The target is thioredoxin from Bacillales.

Target sequence: MSLNTWFSKGMTYTEYVENMQVNRLELEEIYQNVTFESSDVTYFTQLRDKNLQVITLTADWCGDAALCIPIMQRIAELISIELRFLIRDENLDLMDQYLTNGTARSIPIFIITNELGKELAVWGPRSPEVQKWVTEQRANLPAQDALDFQEKQKDMYATFKRRITTDPVIWQSVISDIRLRLENQLNN

Starting binder: SREEEEKRALDQLYDDFRKAIDKAGYDDSPAIQEFLRRAREISERFGISLDDLANQAFLWIQFFR

The two are predicted to dock like this:
């Protein structure tokens, strides 16, 4: 199945958001509040003549998806292109072609194609800054059988949700890593 | 009590999910879908946000897998 067939199968952004049962408020808050530096606006705007398409593998339960999708949607608006959304667990035959480290069904994954459905770039699931923070948070959790494990886990995800919805450093890390990937991959 | 019933239901939900995820390895989709099915039932029964239930579980996947 060509990537253009996958693209046409996908939901629009509006359809994806309207069907979310988890993380919708976080996604919408990030969409409203993310801002772009002028140099990033200039870069993304120049991509308009490349006729790009983006296929997104996602699920609403994924916090990384809730962070990255609204940012990519705002980028897509700068480029004047459409994102399409495929639910990971309904599309495992595509998901399994885009495994993280060859082993993990990590989401979100953004597959950037030209109008003919040729893969040009792939980005996801995390910026290096978010990955570093996740690694640090994991290292700070107690053992699973510790008396305070559930309390500490709840604290960790509350902190995660707060940071992804409020911290422009996190947002900029996502913007910058997407830009770097596109700069490296689109000119070939 | 109602609070004790809720705690037992939540403990069982997360324990079953953790065991299913550990057994699944790479192919985690059936475990995730069963968790979501049961989480929706618990959300309706006890008035707990599905958002809270799902986020607590799926940070496991994000942070431990």

All structures here are modeled, and every effect on binding is predicted, not measured.

## Round 1: Asn55 and Leu59

Should the binder carry glutamate in place of Asn55 and phenylalanine in place of Leu59, its predicted affinity holds steady. Glu55 loses a hydrogen bond to target Asn23. Phe59 stays on target Tyr157 and trades Phe160 for Leu141, Gln153 and Met156, so gains may offset losses. The starting design remains the reference.

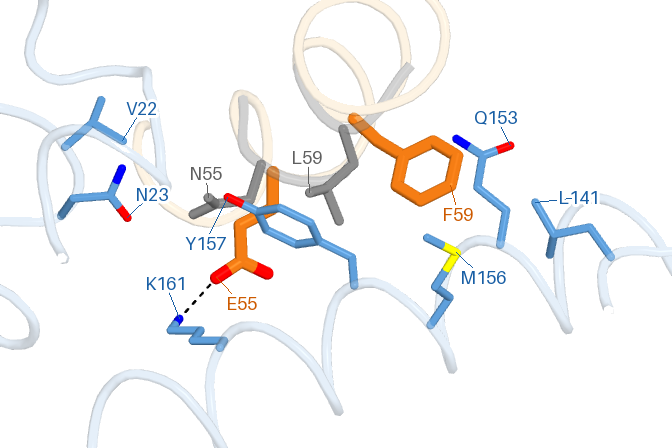
Changes to Glu55 and Phe59 near target Asn23 and Tyr157, with old side chains gray, new ones orange and target residues blue. Here and below, any dashes link polar atoms that lie close in one sampled model; only those that persist from model to model count as bonds in the text.

## Round 2: Asp51 and Leu59

The variant with alanine in place of Asp51 and proline in place of Leu59 is predicted to bind far worse, and cannot be docked reliably. Alanine cannot reproduce Asp51's bonds to target Lys161 and the Asn23 backbone, while proline may distort the binder's fourth helix. Either could be responsible.

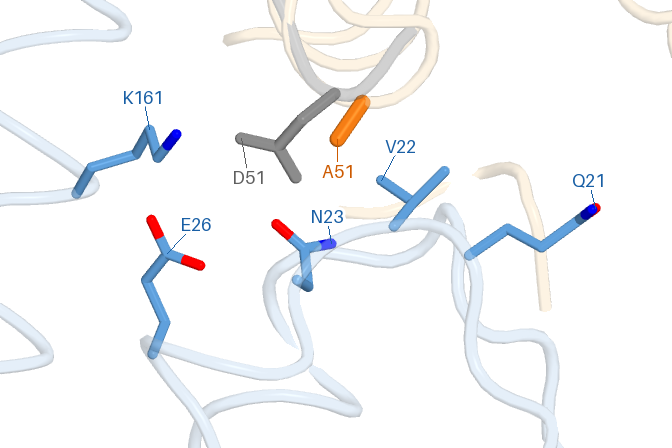
The change to Ala51, overlaid on the earlier pose, near target Asn23 and Lys161.

## Round 3: Asp52 and Leu59

Putting leucine in place of Asp52 and phenylalanine in place of Leu59 makes little difference to predicted binding. Neither residue at 52 engages the target consistently. Phe59 keeps target Tyr157 and exchanges Phe160 for Gln153, with no evident benefit from its bulk.

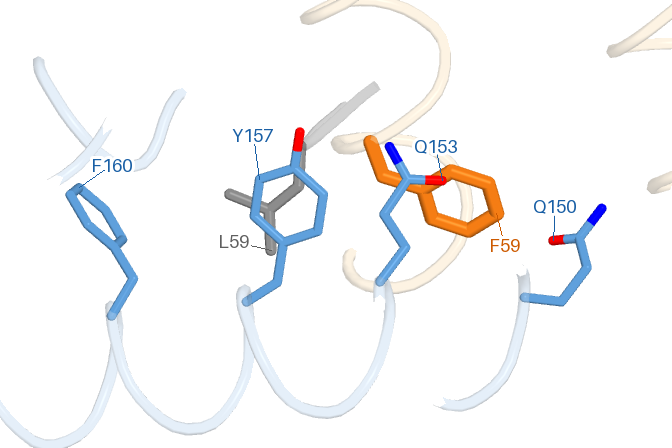
The change to Phe59 near target Gln153, Tyr157 and Phe160.

## Round 4: Leu59 and Phe63

Built from the reference, the variant with phenylalanine in place of Leu59 and methionine in place of Phe63 is modeled as neither stronger nor weaker. Phe59 adds target Met156. Met63 leaves target Phe160 but retains Val134, Gln137 and Met156, suggesting that this largely nonpolar patch accepts a flexible chain instead of a ring.

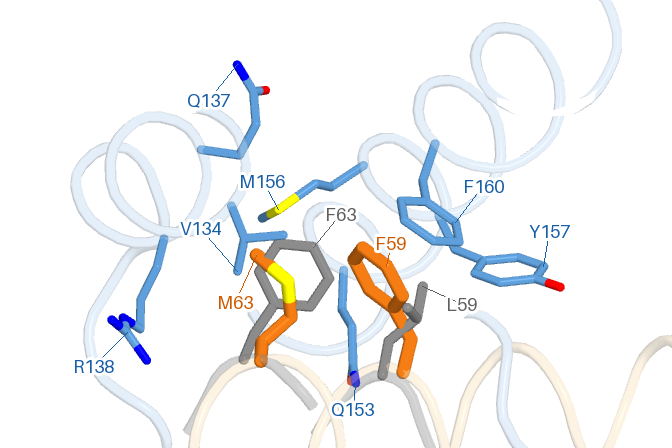
Changes to Phe59 and Met63 near target Val134, Met156 and Phe160.

## Round 5: Arg18, Leu36 and Phe63

Should the binder carry phenylalanine in place of Arg18, valine in place of Leu36 and methionine in place of Phe63, its predicted affinity falls. Positions 18 and 36 only graze the target, before and after. Met63 loses target Phe160 and, unlike in round 4, its backbone hydrogen bond to Arg138. Since methionine is tolerated in that round, its companions here may be the cause.

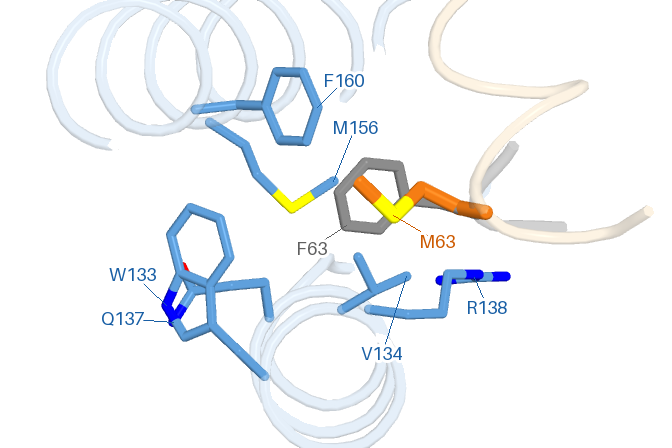
The change to Met63 near target Val134, Arg138 and Met156.

## Round 6: Ser29, Leu59 and Phe63

The variant with asparagine in place of Ser29 and isoleucine in place of both Leu59 and Phe63 is expected to bind far worse. In the reference, Ser29 hydrogen-bonds to target Asp89, and the other two meet target Phe160. The variant's placement is too uncertain for contacts to explain the drop.

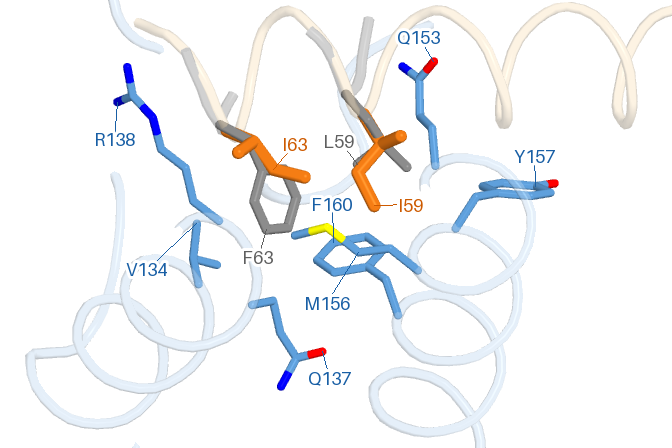
Changes to Ile59 and Ile63, with target Val134, Tyr157 and Phe160.

## Round 7: Asn55 and Phe63

Lysine in place of Asn55, with leucine in place of Phe63, leaves predicted binding about level. Lys55 gives up the hydrogen bond to target Asn23 and forms a salt bridge with Glu26, but sits near the target's like-charged Lys161, which loses its bridge to binder Asp51. These effects may cancel. Leu63 still holds target Val134 and Met156.

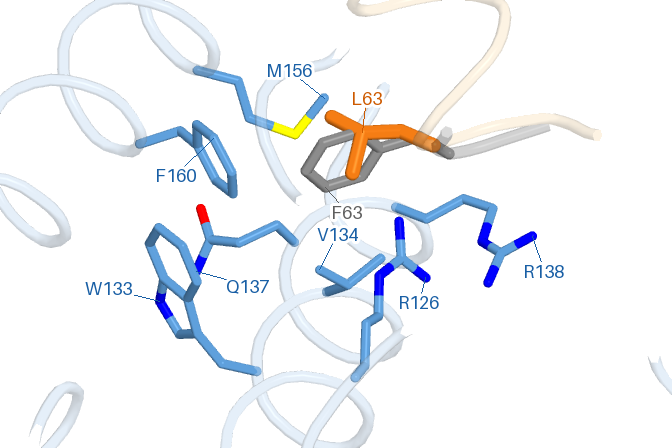
The change to Leu63 near target Val134, Arg138 and Met156.

## Round 8: Asn55, Phe58 and Leu59

This variant adds threonine in place of Asn55, leucine in place of Phe58 and glycine in place of Leu59 to the reference. It is the stronger binder in the model and becomes the new reference.

Thr55 hydrogen-bonds to target Lys161 instead of Asn23, Leu58 stays against target Trp61, and Gly59 merely brushes the surface. Binder Gln62 gains a hydrogen bond to the backbone of target Ile107. Smaller side chains may let the helix settle better, though no change is isolated.

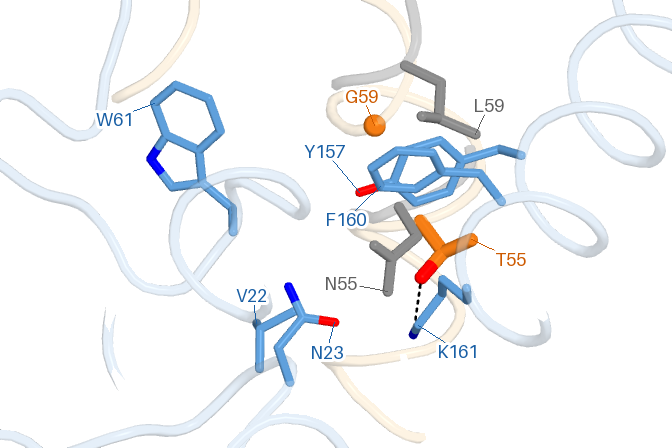
Changes to Thr55 and Gly59 near target Asn23, Tyr157 and Lys161.

## Round 9: Asp28 and Phe63

Should the binder carry serine in place of Asp28 and tyrosine in place of Phe63, its predicted affinity falls sharply. Ser28 reduces a salt bridge with target Arg88 to a hydrogen bond. Tyr63 loses target Met156 and Tyr157, perhaps because its hydroxyl suits that nonpolar patch poorly.

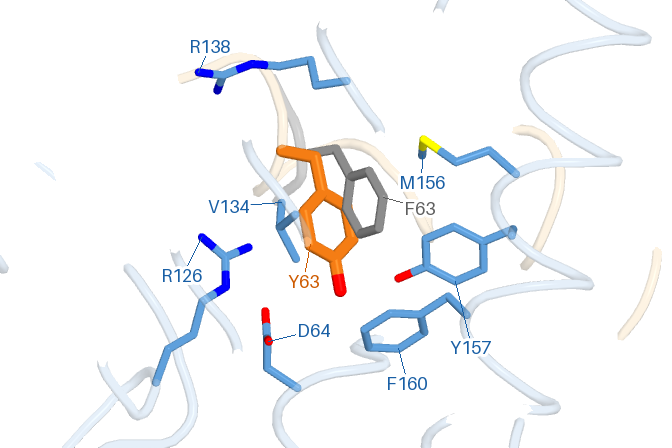
The change to Tyr63 near target Arg126, Met156 and Tyr157.

## Round 10: Ile61 and Phe63

The variant with tyrosine in place of Ile61 and leucine in place of Phe63 is predicted to bind better, and both changes enter the reference. Position 61 has no lasting target contact either way. Leu63 preserves the packing against target Val134, Met156, Tyr157 and Phe160, while its backbone hydrogen bond moves from Arg138 to Arg126.

Binder Trp60 gains target Leu141 and Met156, which may outweigh binder Thr55's lost hydrogen bond. Leu63 also appears in the neutral round 7, so context probably matters.

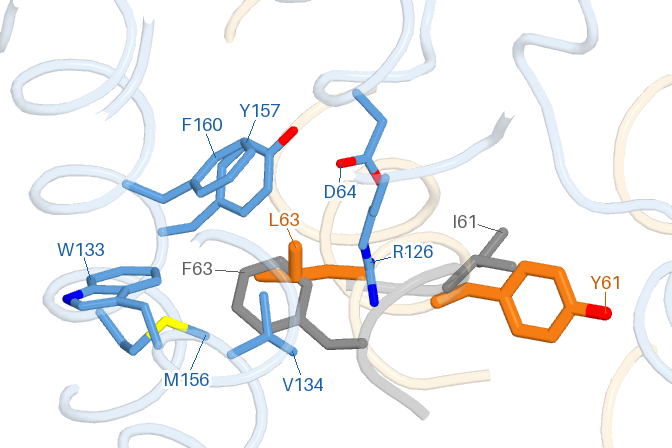
Changes to Tyr61 and Leu63, with target Arg126, Val134 and Met156.

## Round 11: Arg18 and Tyr26

Glutamate in place of Arg18, with arginine in place of Tyr26, makes no clear difference to computed binding. Position 18 gives up only a glancing touch on target Gln144, and position 26 shifts from target Arg105 to Leu99. Both appear peripheral.

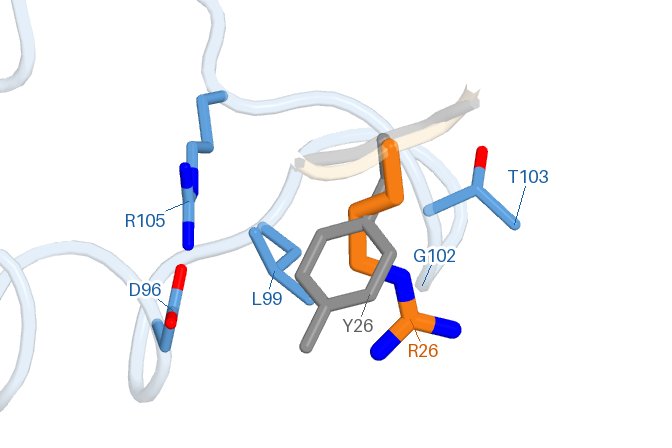
The change to Arg26 near target Leu99 and Arg105.

## Round 12: Ile32 and Gln62

Built from the reference, the variant with phenylalanine in place of Ile32 and leucine in place of Gln62 is modeled as much the weaker binder. Both positions still meet target Trp61, but Leu62 loses glutamine's hydrogen bonds to target Asp64 and the Ile107 backbone. Despite new contacts elsewhere, binder Ala54, Leu58 and Phe64 each lose packing, suggesting a less favorable seating.

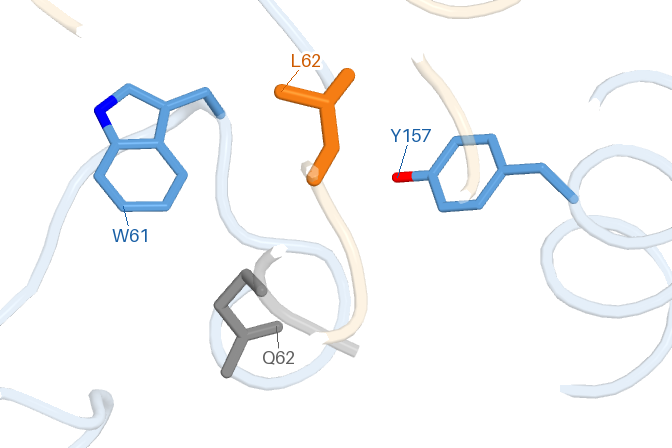
The change to Leu62 near target Trp61 and Tyr157, with the old binder overlaid on the new pose.

## Round 13: Arg40 and Gln56

Should the binder carry glutamine in place of Arg40 and glutamate in place of Gln56, its expected affinity stays about the same. Gln40 preserves the hydrogen bond to target Gln21. Glu56 turns a faint contact with target Lys154 into a salt bridge, whose benefit may be spent on shedding water.

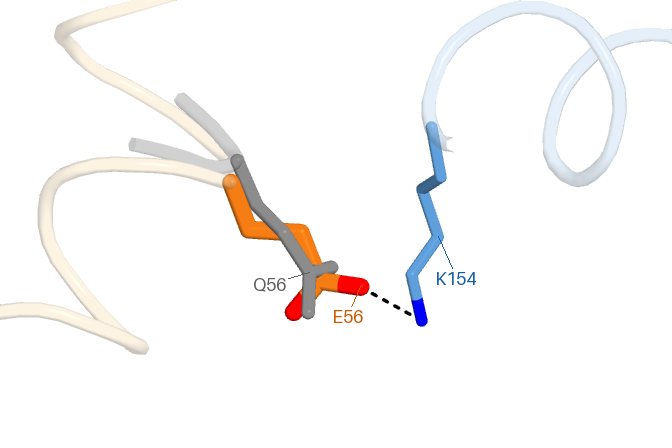
The change to Glu56 beside target Lys154.

## Round 14: Ser29 and Gln56

The variant with aspartate in place of Ser29 and histidine in place of Gln56 is predicted to bind far worse. His56 rests more fully on target Lys154, but Asp29 replaces a hydrogen bond to target Asp89 with a neighboring negative charge. Repulsion is the likelier cause.

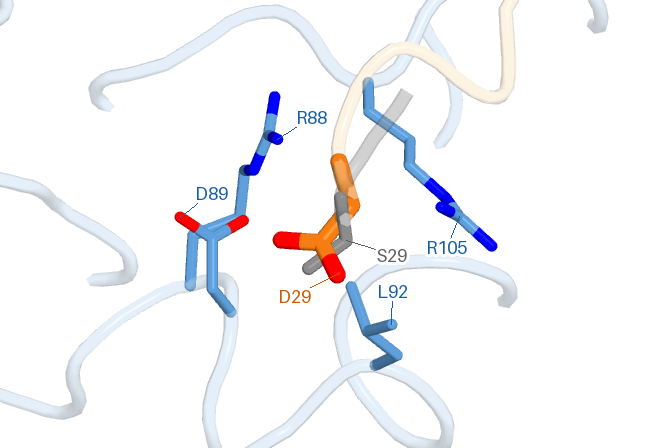
The change to Asp29 near target Asp89 and Leu92.

## Round 15: Leu63 and Phe64

Alanine in place of Leu63, with tyrosine in place of Phe64, impairs predicted binding. Ala63 no longer reaches target Val134, Tyr157 or Phe160. Tyr64 abandons target Val134, Arg138, Leu141 and Met156 for Gln144, and binder Trp60 loses packing too. Reduced hydrophobic burial plausibly explains the decline.

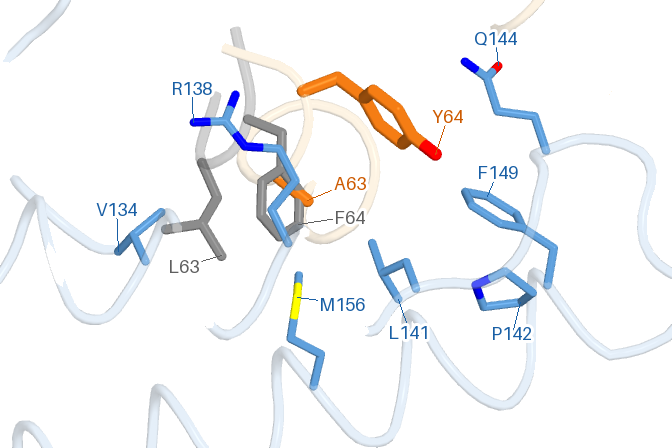
Changes to Ala63 and Tyr64 near target Val134, Gln144 and Met156.

## Round 16: Thr55 and Gln56

This variant gives the reference glutamine in place of Thr55 and leucine in place of Gln56. It is predicted to be the stronger binder, and both changes are kept. Gln55 stays on target Tyr157 and restores the hydrogen bond to Lys161. Where Gln56 only skims the surface, Leu56 lies against target Gln153, Lys154 and Tyr157, probably burying their nonpolar portions. Binder Trp60 also gains target Tyr157.

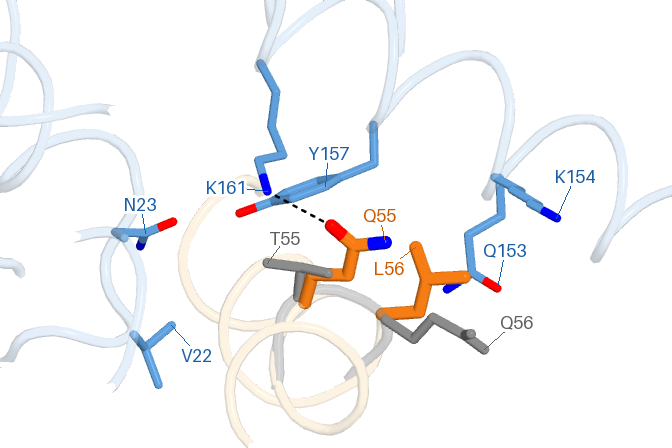
Changes to Gln55 and Leu56 near target Lys154, Tyr157 and Lys161.

## What the predictions favor

The round 16 design is the best overall, with far better predicted binding than the start. It carries Gln55, Leu56, Leu58, Gly59, Tyr61 and Leu63.

Final binder: SREEEEKRALDQLYDDFRKAIDKAGYDDSPAIQEFLRRAREISERFGISLDDLAQLALGWYQLFR

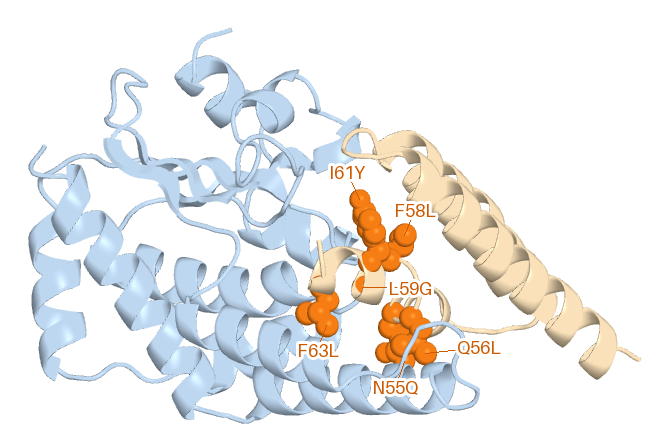
The final complex, with the target pale blue, the binder pale orange and side chains that differ from the start as orange spheres.

The predictions favor hydrophobic side chains at binder positions 56, 60, 63 and 64, covering the target surface around Val134, Leu141, Met156, Tyr157 and Phe160. Binder Ile32 and Leu58 supply aliphatic packing against target Trp61, while position 59 needs no side chain in this setting.

Polar anchors complete the interface. Binder Gln55 hydrogen-bonds to target Lys161, Gln62 to the target's Ile107 backbone, and Ser29 to target Asp89. Binder Asp27 and Asp28 face the target's basic Arg88 and Arg105.

The liabilities are inferred, since each comes with other changes. On the binder, the predictions argue against an acid at 29, proline at 59, isoleucine at 59 and 63 together, a nonpolar residue at 62, alanine or tyrosine at 63, tyrosine at 64, and removing the charge at 28 or 51.